Q: The target is a bacterial NIPSNAP domain-containing protein.

Target sequence: MDVQFGKLGAALEIIKEWGAEKKKSSGFAKSTGGVVYTGYIGVSAAHIVDEYVFNSLDEFEKALADMAQPQFKPFAERMAQVIIPGTQKWQIFKIIG

Starting minibinder sequence: GPVDDVRLAVAFDDVLLANPGSPEARRAFRRVLRELSAEAQDPEDLEIARRLSRIIDRAFRRQ

Predicted starting complex, target first:
């Protein structure tokens, strides 16, 4: 997702708080949790990636189901105020090695 | 089976999962389903794509 001009700091704070709530809820208990990075060289500095590793499709399904819990909705609403609409996406990589 | 042991690195915008009915979520969901069907390279990839499609579709129907 891409962040509005001047909103990167606010977006990163929301992601940090959201990640802390995920850890309490154990929804990502088996995932290698929450590496967050922005673009630097070759990718926009306004681009944020929040990456998780799942060791099975069942772990991925469980994590998706846990994200529907009501305590996460306020974080998504706050993020909507700082992102550029239409830049939200999923990127799924199969790990080979 | 081999499909059950597949490992994923997932970069997803969690805002889509908290608001699955939004235009943004629907657009991202349609893109993922389209790409999953287009990217299958062999029977194993096709089975992974089918299972991911079902997983993501079920997540979007959850409220």
């Amino acid at each position: 997702m891409d962040v509005q001009f001047g909103k990167l700091g606010a977006a990163l704070e929301i992601i940090k708080e959201w990640g802390a709530e995920k850890k309490k809820s154990s929804g990502f208990a088996k995932s290698t949790g929450g590496v967050v990075y922005t673009g630097y060289i070759g990718v926009s500095a306004a681009h944020i990636v929040d990456e998780y590793v799942f060791n099975s499709l069942d772990e991925f399904e469980k994590a998706l189901a846990d994200m529907a819990q009501p305590q996460f909705k306020p974080f998504a609403e706050r993020m909507a105020q700082v992102i550029i609409p239409g830049t939200q996406k999923w990127q799924i990589f199969k790990i080979i090695g | 089976g081999p499909v059950d042991d597949v490992r994923l690195a997932v970069a997803f915008d969690d805002v889509l999962l908290a608001n699955p009915g939004s235009p943004e979520a629907r657009r991202a969901f349609r893109r993922v389903l389209r790409e999953l069907s287009a990217e299958a390279q062999d029977p194993e990839d096709l089975e992974i794509a089918r299972r991911l499609s079902r997983i993501i579709d079920r997540a979007f129907r959850r409220q």

A: All structures and binding effects here are predictions from computer-modelled interfaces, not measurements.

Q: With the starting binder as the template, what does A9R do?

A: Predicted binding is essentially unchanged. On the binder's strand, A9 touches target E51 and I95 and pairs with the backbone of F93. Arginine keeps these contacts, rests against F93 and forms a salt bridge with E51, yet brings no clear gain. The template keeps A9.

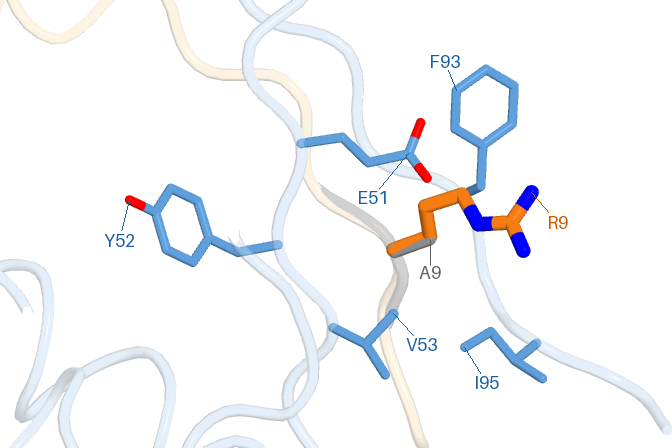
A9R is shown near target E51, F93 and I95, with the old side chain gray, the new one orange and target residues blue. Only one of the repeated predictions is pictured each time, with dashes for its possible hydrogen bonds; the description keeps to bonds found in a majority of the models.

Q: What about L52F, in the binder's third helix?

A: It is predicted to diminish binding, so L52 stays. Leucine sits against target L57 and F60, and phenylalanine also reaches I92. However, binder V6 and V15 lose packing contacts, suggesting that the larger ring disturbs the fit elsewhere.

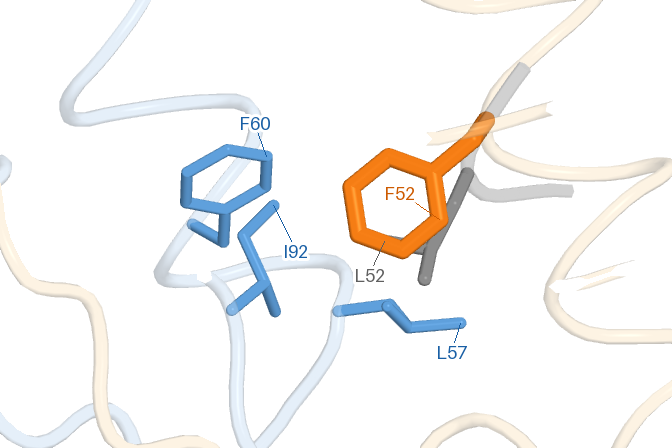
L52F is shown with target L57, F60 and I92.

Q: How do F12M and I48L fare together?

A: This mutant is predicted to bind more tightly and becomes the template. On the strand, methionine meets target L64 and W90, as phenylalanine does. In the third helix, I48 only grazes target K94, whereas leucine settles against both K94 and L57. That added packing may explain the gain, though neither substitution is tested alone.

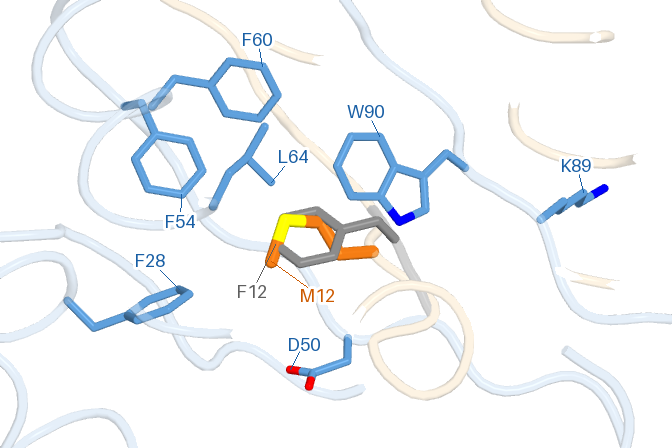
F12M is shown among target F54, F60, L64 and W90.

Q: And E24D, in the second helix?

A: It is predicted to be tolerated, with no clear benefit. Glutamate skims target P85, G86 and Q88, while the shorter aspartate hydrogen-bonds to Q88 and the G86 backbone. These bonds may do little more than replace bonds to water. The template retains E24.

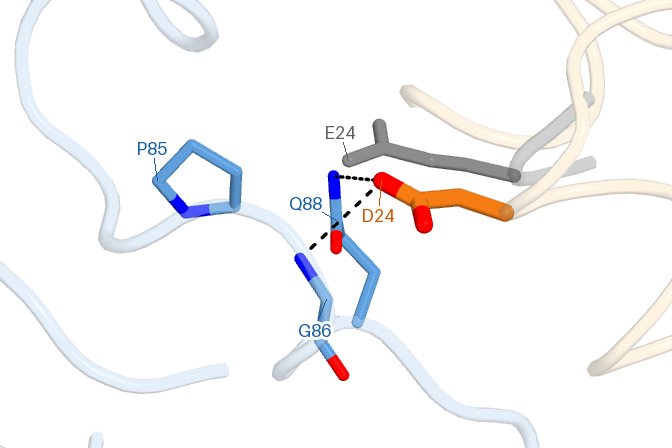
E24D is shown beside target P85, G86 and Q88.

Q: What happens with V10R and I55L?

A: Predicted binding is sharply reduced, and the pair is dropped. In the template, strand residue V10 lies against target F54, F60 and I92, and helix residue I55 meets target F60 and E61. The mutant cannot be placed reliably, so its contacts are unknown. Putting a charge among those hydrophobic residues is a plausible cause, but I55L may contribute.

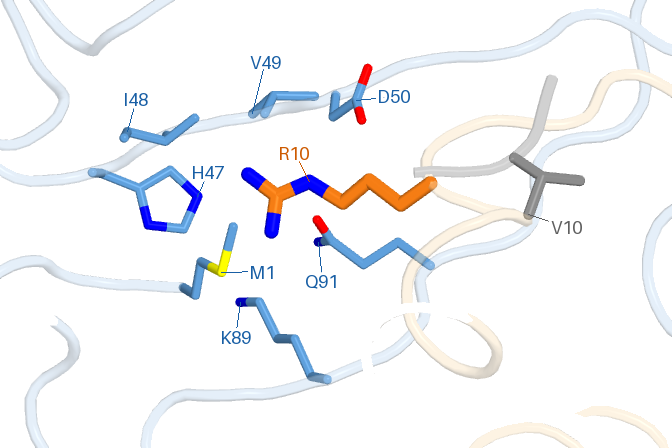
V10R is shown with the mutant laid onto the template's pose, near target V49, D50, K89 and Q91.

Q: What does L48Y do?

A: It scores below the template and is set aside. Tyrosine still contacts target L57 and K94, but binder V6 loses its contact with L57, and binder L8 its contact with K94. The ring may crowd these neighbours.

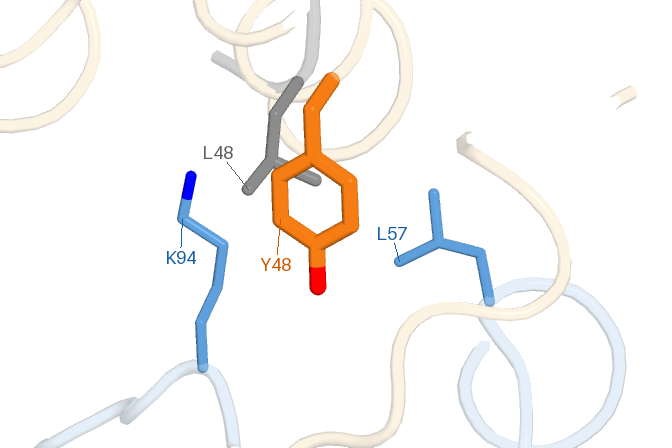
L48Y is shown with target L57 and K94.

Q: And L48F?

A: This mutant is also predicted to bind more weakly. Phenylalanine keeps leucine's target partners, but the same neighbouring contacts disappear, along with a backbone hydrogen bond from binder D4 to target L57. Ring bulk therefore seems a likelier problem than tyrosine's hydroxyl. L48 stays.

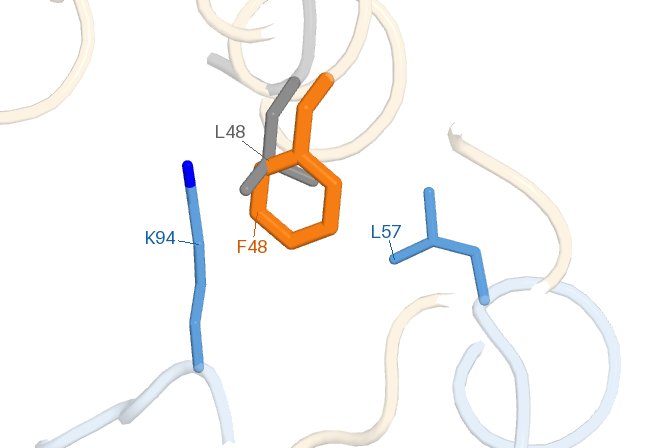
L48F is shown with target L57 and K94.

Q: What comes of combining D5N, V6T, A11R and F60Y?

A: Together they are predicted to boost binding, and all four enter the template. On the strand, A11 offers only a backbone bond to target Q91. Arginine keeps it, lies along target V49 and F93, and forms a salt bridge with E51. Binder M12 and D14 also gain contacts with target Y52.

In the opening loop, position 5 remains marginal, and threonine gives up valine's packing against target L57 and K94. Neither ring at binder position 60 touches the target consistently. Arginine's charge pairing is an appealing explanation, but its share is not isolated.

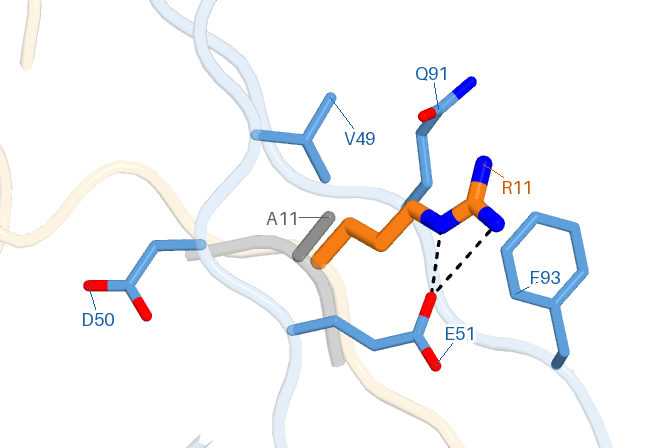
A11R is shown near target V49, E51, Q91 and F93.

Q: How about N5D, R7P, R11A and M12F?

A: This set is predicted to be very damaging and is discarded. R11A removes the salt bridge to target E51, and R7P removes a loop hydrogen bond to target N55, while position 5 changes little. F12 touches more of the target's aromatic residues than methionine does, but binder D13 and D14 lose hydrogen bonds to target K89 and Y52. The extra packing apparently cannot offset the polar losses.

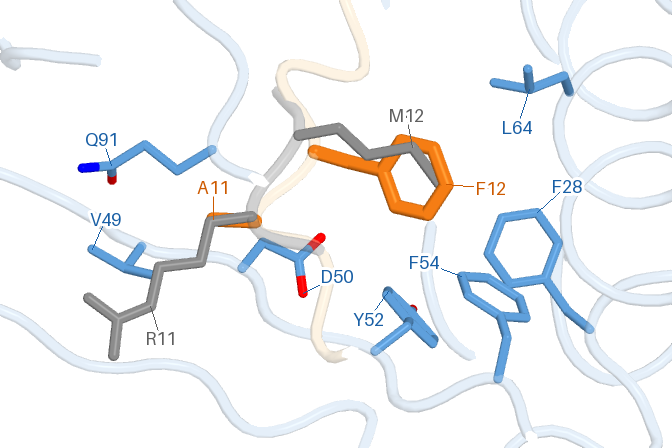
M12F and R11A are shown with target F28, V49, Y52, F54 and Q91.

Q: What is the effect of D14P, in the first helix?

A: Predicted binding is reduced, so D14 stays. Although close to the negative target D50, aspartate forms a salt bridge with K22, hydrogen-bonds to Y52 and touches W18 and M67. Proline only rests against target M1 and W18, and binder V15 loses some packing. The carboxylate's partners seem to outweigh the nearby repulsion.

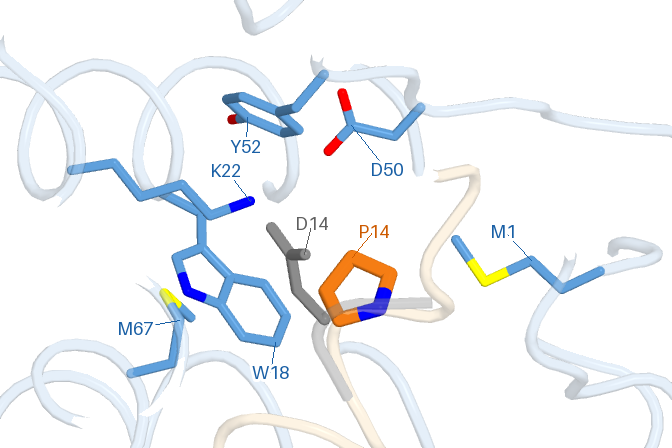
D14P is shown among target W18, K22, D50 and Y52.

Q: What about T6S with I55M?

A: The mutant scores far below the template and is not kept. Serine gains a contact with target K94 that threonine lacks. Methionine keeps isoleucine's contacts with target F60 and E61 but trades L57 for L64. Binder D4 and R7 also lose hydrogen bonds to target L57 and N55, so either substitution may unsettle the opening loop.

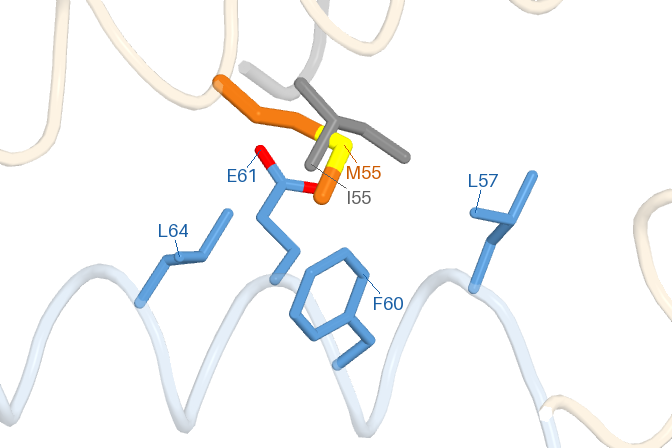
I55M is shown with target L57, F60, E61 and L64.

Q: And R7H with I55A?

A: The pair is predicted to diminish binding greatly, leaving the template as it is. Histidine stays against target I95 but lacks arginine's hydrogen bond to N55. Alanine retains only target E61, apparently too short to cover the hydrophobic L57 and F60. Binder M12 and D14 lose hydrogen bonds too, and both substitutions could be responsible.

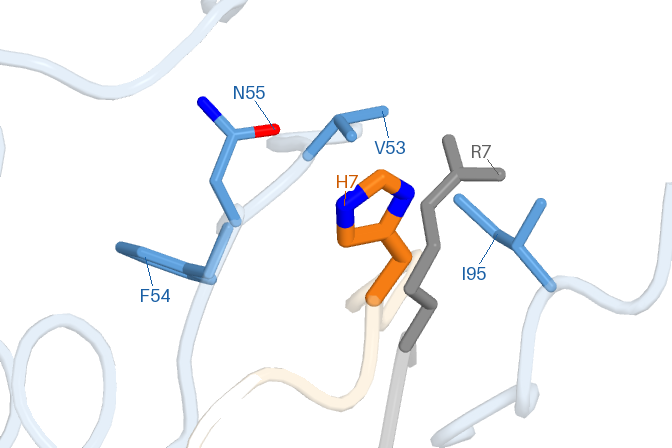
R7H is shown near target N55 and I95.

Q: How does a mutant with D14I, D45T, R51Q and Y60W fare?

A: It is predicted to bind much more weakly and is dropped. Isoleucine touches target M1, I15 and W18 but cannot reproduce aspartate's bonds to K22 and Y52. In the third helix, D45T removes a salt bridge to target K94, Q51 still meets target L57, and W60 merely brushes target L64. Losing both charge pairs is a likely cost.

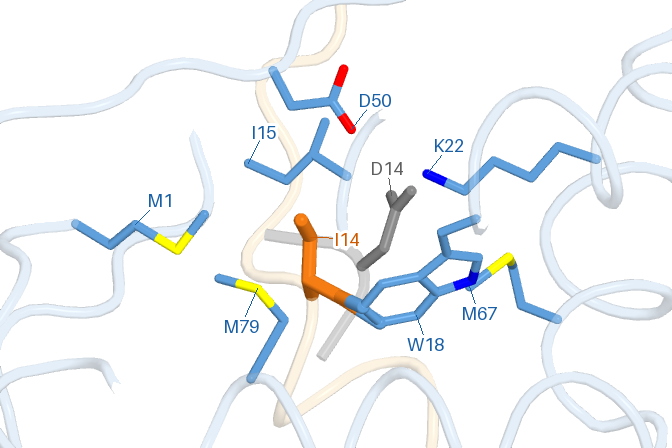
D14I is shown among target M1, I15, W18 and K22.

Q: What do L8H, D13Y, V15N and I55L do?

A: Predicted binding is greatly reduced, and none is kept. No dependable bound arrangement emerges, leaving only the old contacts as clues. Binder L8 meets target I92 and K94, and binder V15 meets target W18, A76 and M79, largely nonpolar surroundings that probably suit histidine and asparagine poorly. Changing D13, which bonds to the target's K89 backbone, or I55 may add to the damage.

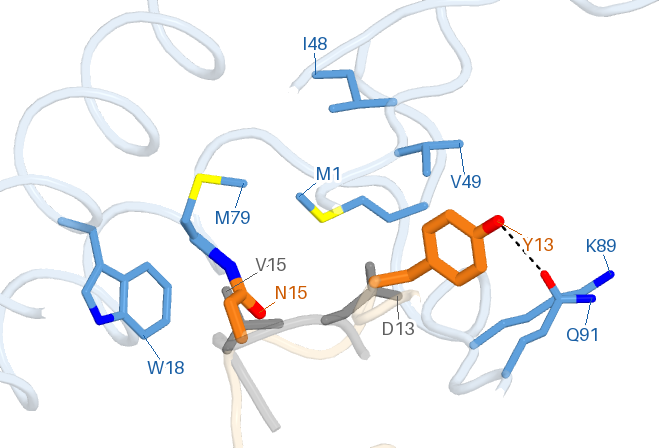
D13Y and V15N are shown with target M1, W18, M79 and K89.

Q: What about D4F, L8W, R11T and D14T?

A: This mutant scores far below the template, which stands, and its position on the target is uncertain. The threonines cannot form the salt bridges that R11 and D14 make with target E51 and K22, and tryptophan may be too large beside target I92. D4 binds target L57 through its backbone, so that substitution is harder to interpret.

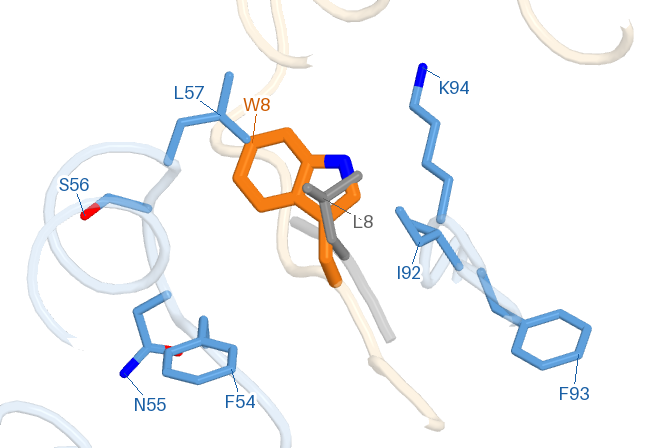
L8W is shown near target F54, L57, I92 and K94.

Q: What does A9R do on the current template?

A: Here it is predicted to be advantageous, and it joins the template. Arginine keeps alanine's contact with target I95 and backbone bond to F93, adding packing against F93 and a salt bridge to E51. Binder R11 gives up F93 but still pairs with E51, while binder V10 gains packing and Y60 a hydrogen bond with target W90. R9 makes the same contacts on the starting binder without benefit, so its value seems to depend on the surrounding sequence.

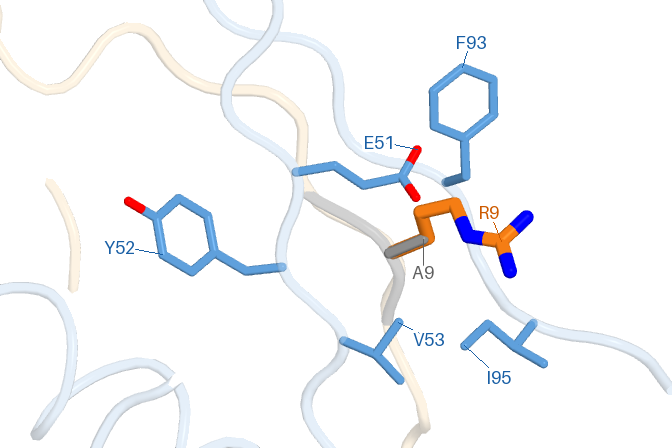
A9R is shown with target E51, V53, F93 and I95.

Q: How do L8F, R9K, E24D and I56V fare?

A: They are predicted to be strongly damaging together and are not adopted. Phenylalanine gains packing with target F54 and L57 but leaves K94. Lysine preserves the salt bridge to target E51 while exchanging arginine's packing against F93 and I95 for V53. The shorter D24 loses target Q88, and V56 loses target F60 and W90. Several conservative changes may add up to a poorer fit.

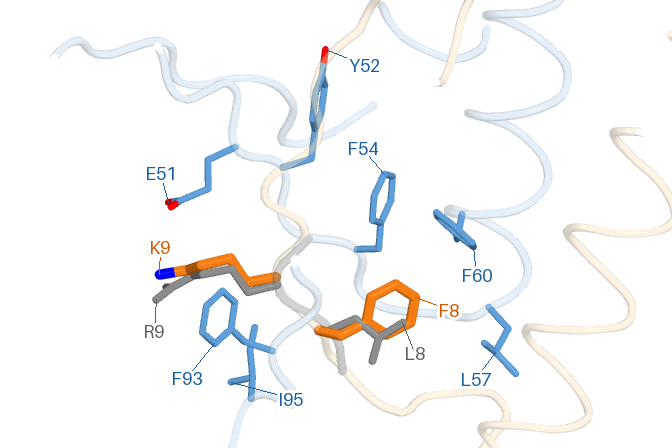
L8F and R9K are shown with target E51, F54, L57, F60 and F93.

Q: And L8I with M12R?

A: This mutant is predicted to bind far more weakly and is rejected. Its modelled placement is too uncertain to give contacts. M12 normally nestles against target Y52, L64 and W90, where burying arginine's charge would probably be costly. Isoleucine's different branching could also disturb the fit against target F60 and I92.

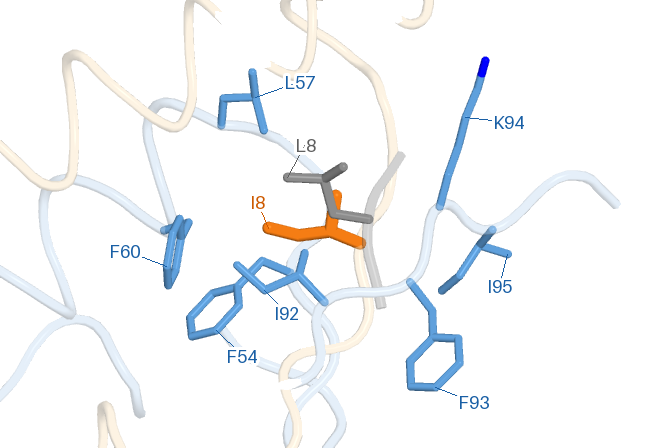
L8I is shown among target F54, F60, I92 and K94.

Q: Which design is best overall?

A: The template carrying D5N, V6T, A9R, A11R, F12M, I48L and F60Y is predicted to bind much more tightly than the starting binder, with a confidently modelled interface.

Its sequence: GPVDNTRLRVRMDDVLLANPGSPEARRAFRRVLRELSAEAQDPEDLELARRLSRIIDRAYRRQ

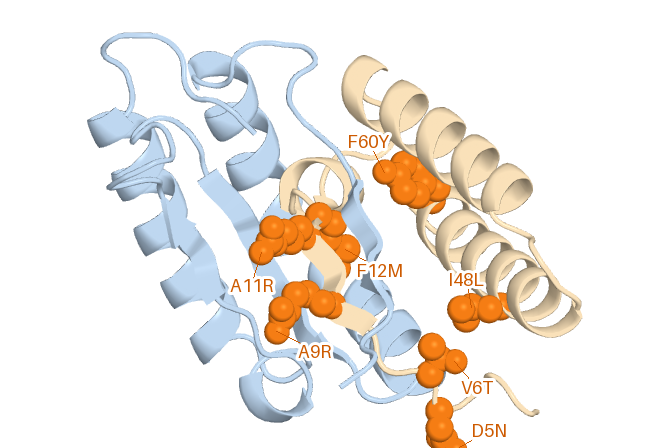
The whole final complex is shown with the target pale blue, the binder pale orange and side chains that differ from the start as orange spheres.

Q: What does this target want from a binder?

A: The predictions favor a strand, binder positions 8 to 12, that pairs its backbone with target strands on both sides. Its hydrophobic L8, V10 and M12 cover the patch around target F60, L64, W90 and I92. The intervening positions, 9 and 11, favor arginines that combine packing with salt bridges to target E51.

Around the strand, the best model keeps aspartate at 14 for target K22 and Y52, a nonpolar V15 near target W18, and aliphatic L48, L52, I55 and I56 over target L57 and F60. Binder D45 and R58 pair with target K94 and E61.

The predictions disfavor aromatic rings at 48 and 52, and proline at 14. Less certainly, because the evidence comes from combined substitutions, they also argue against charge at 10 or 12, replacing L8 or I55, and giving up the hydrogen bond from binder R7 to target N55.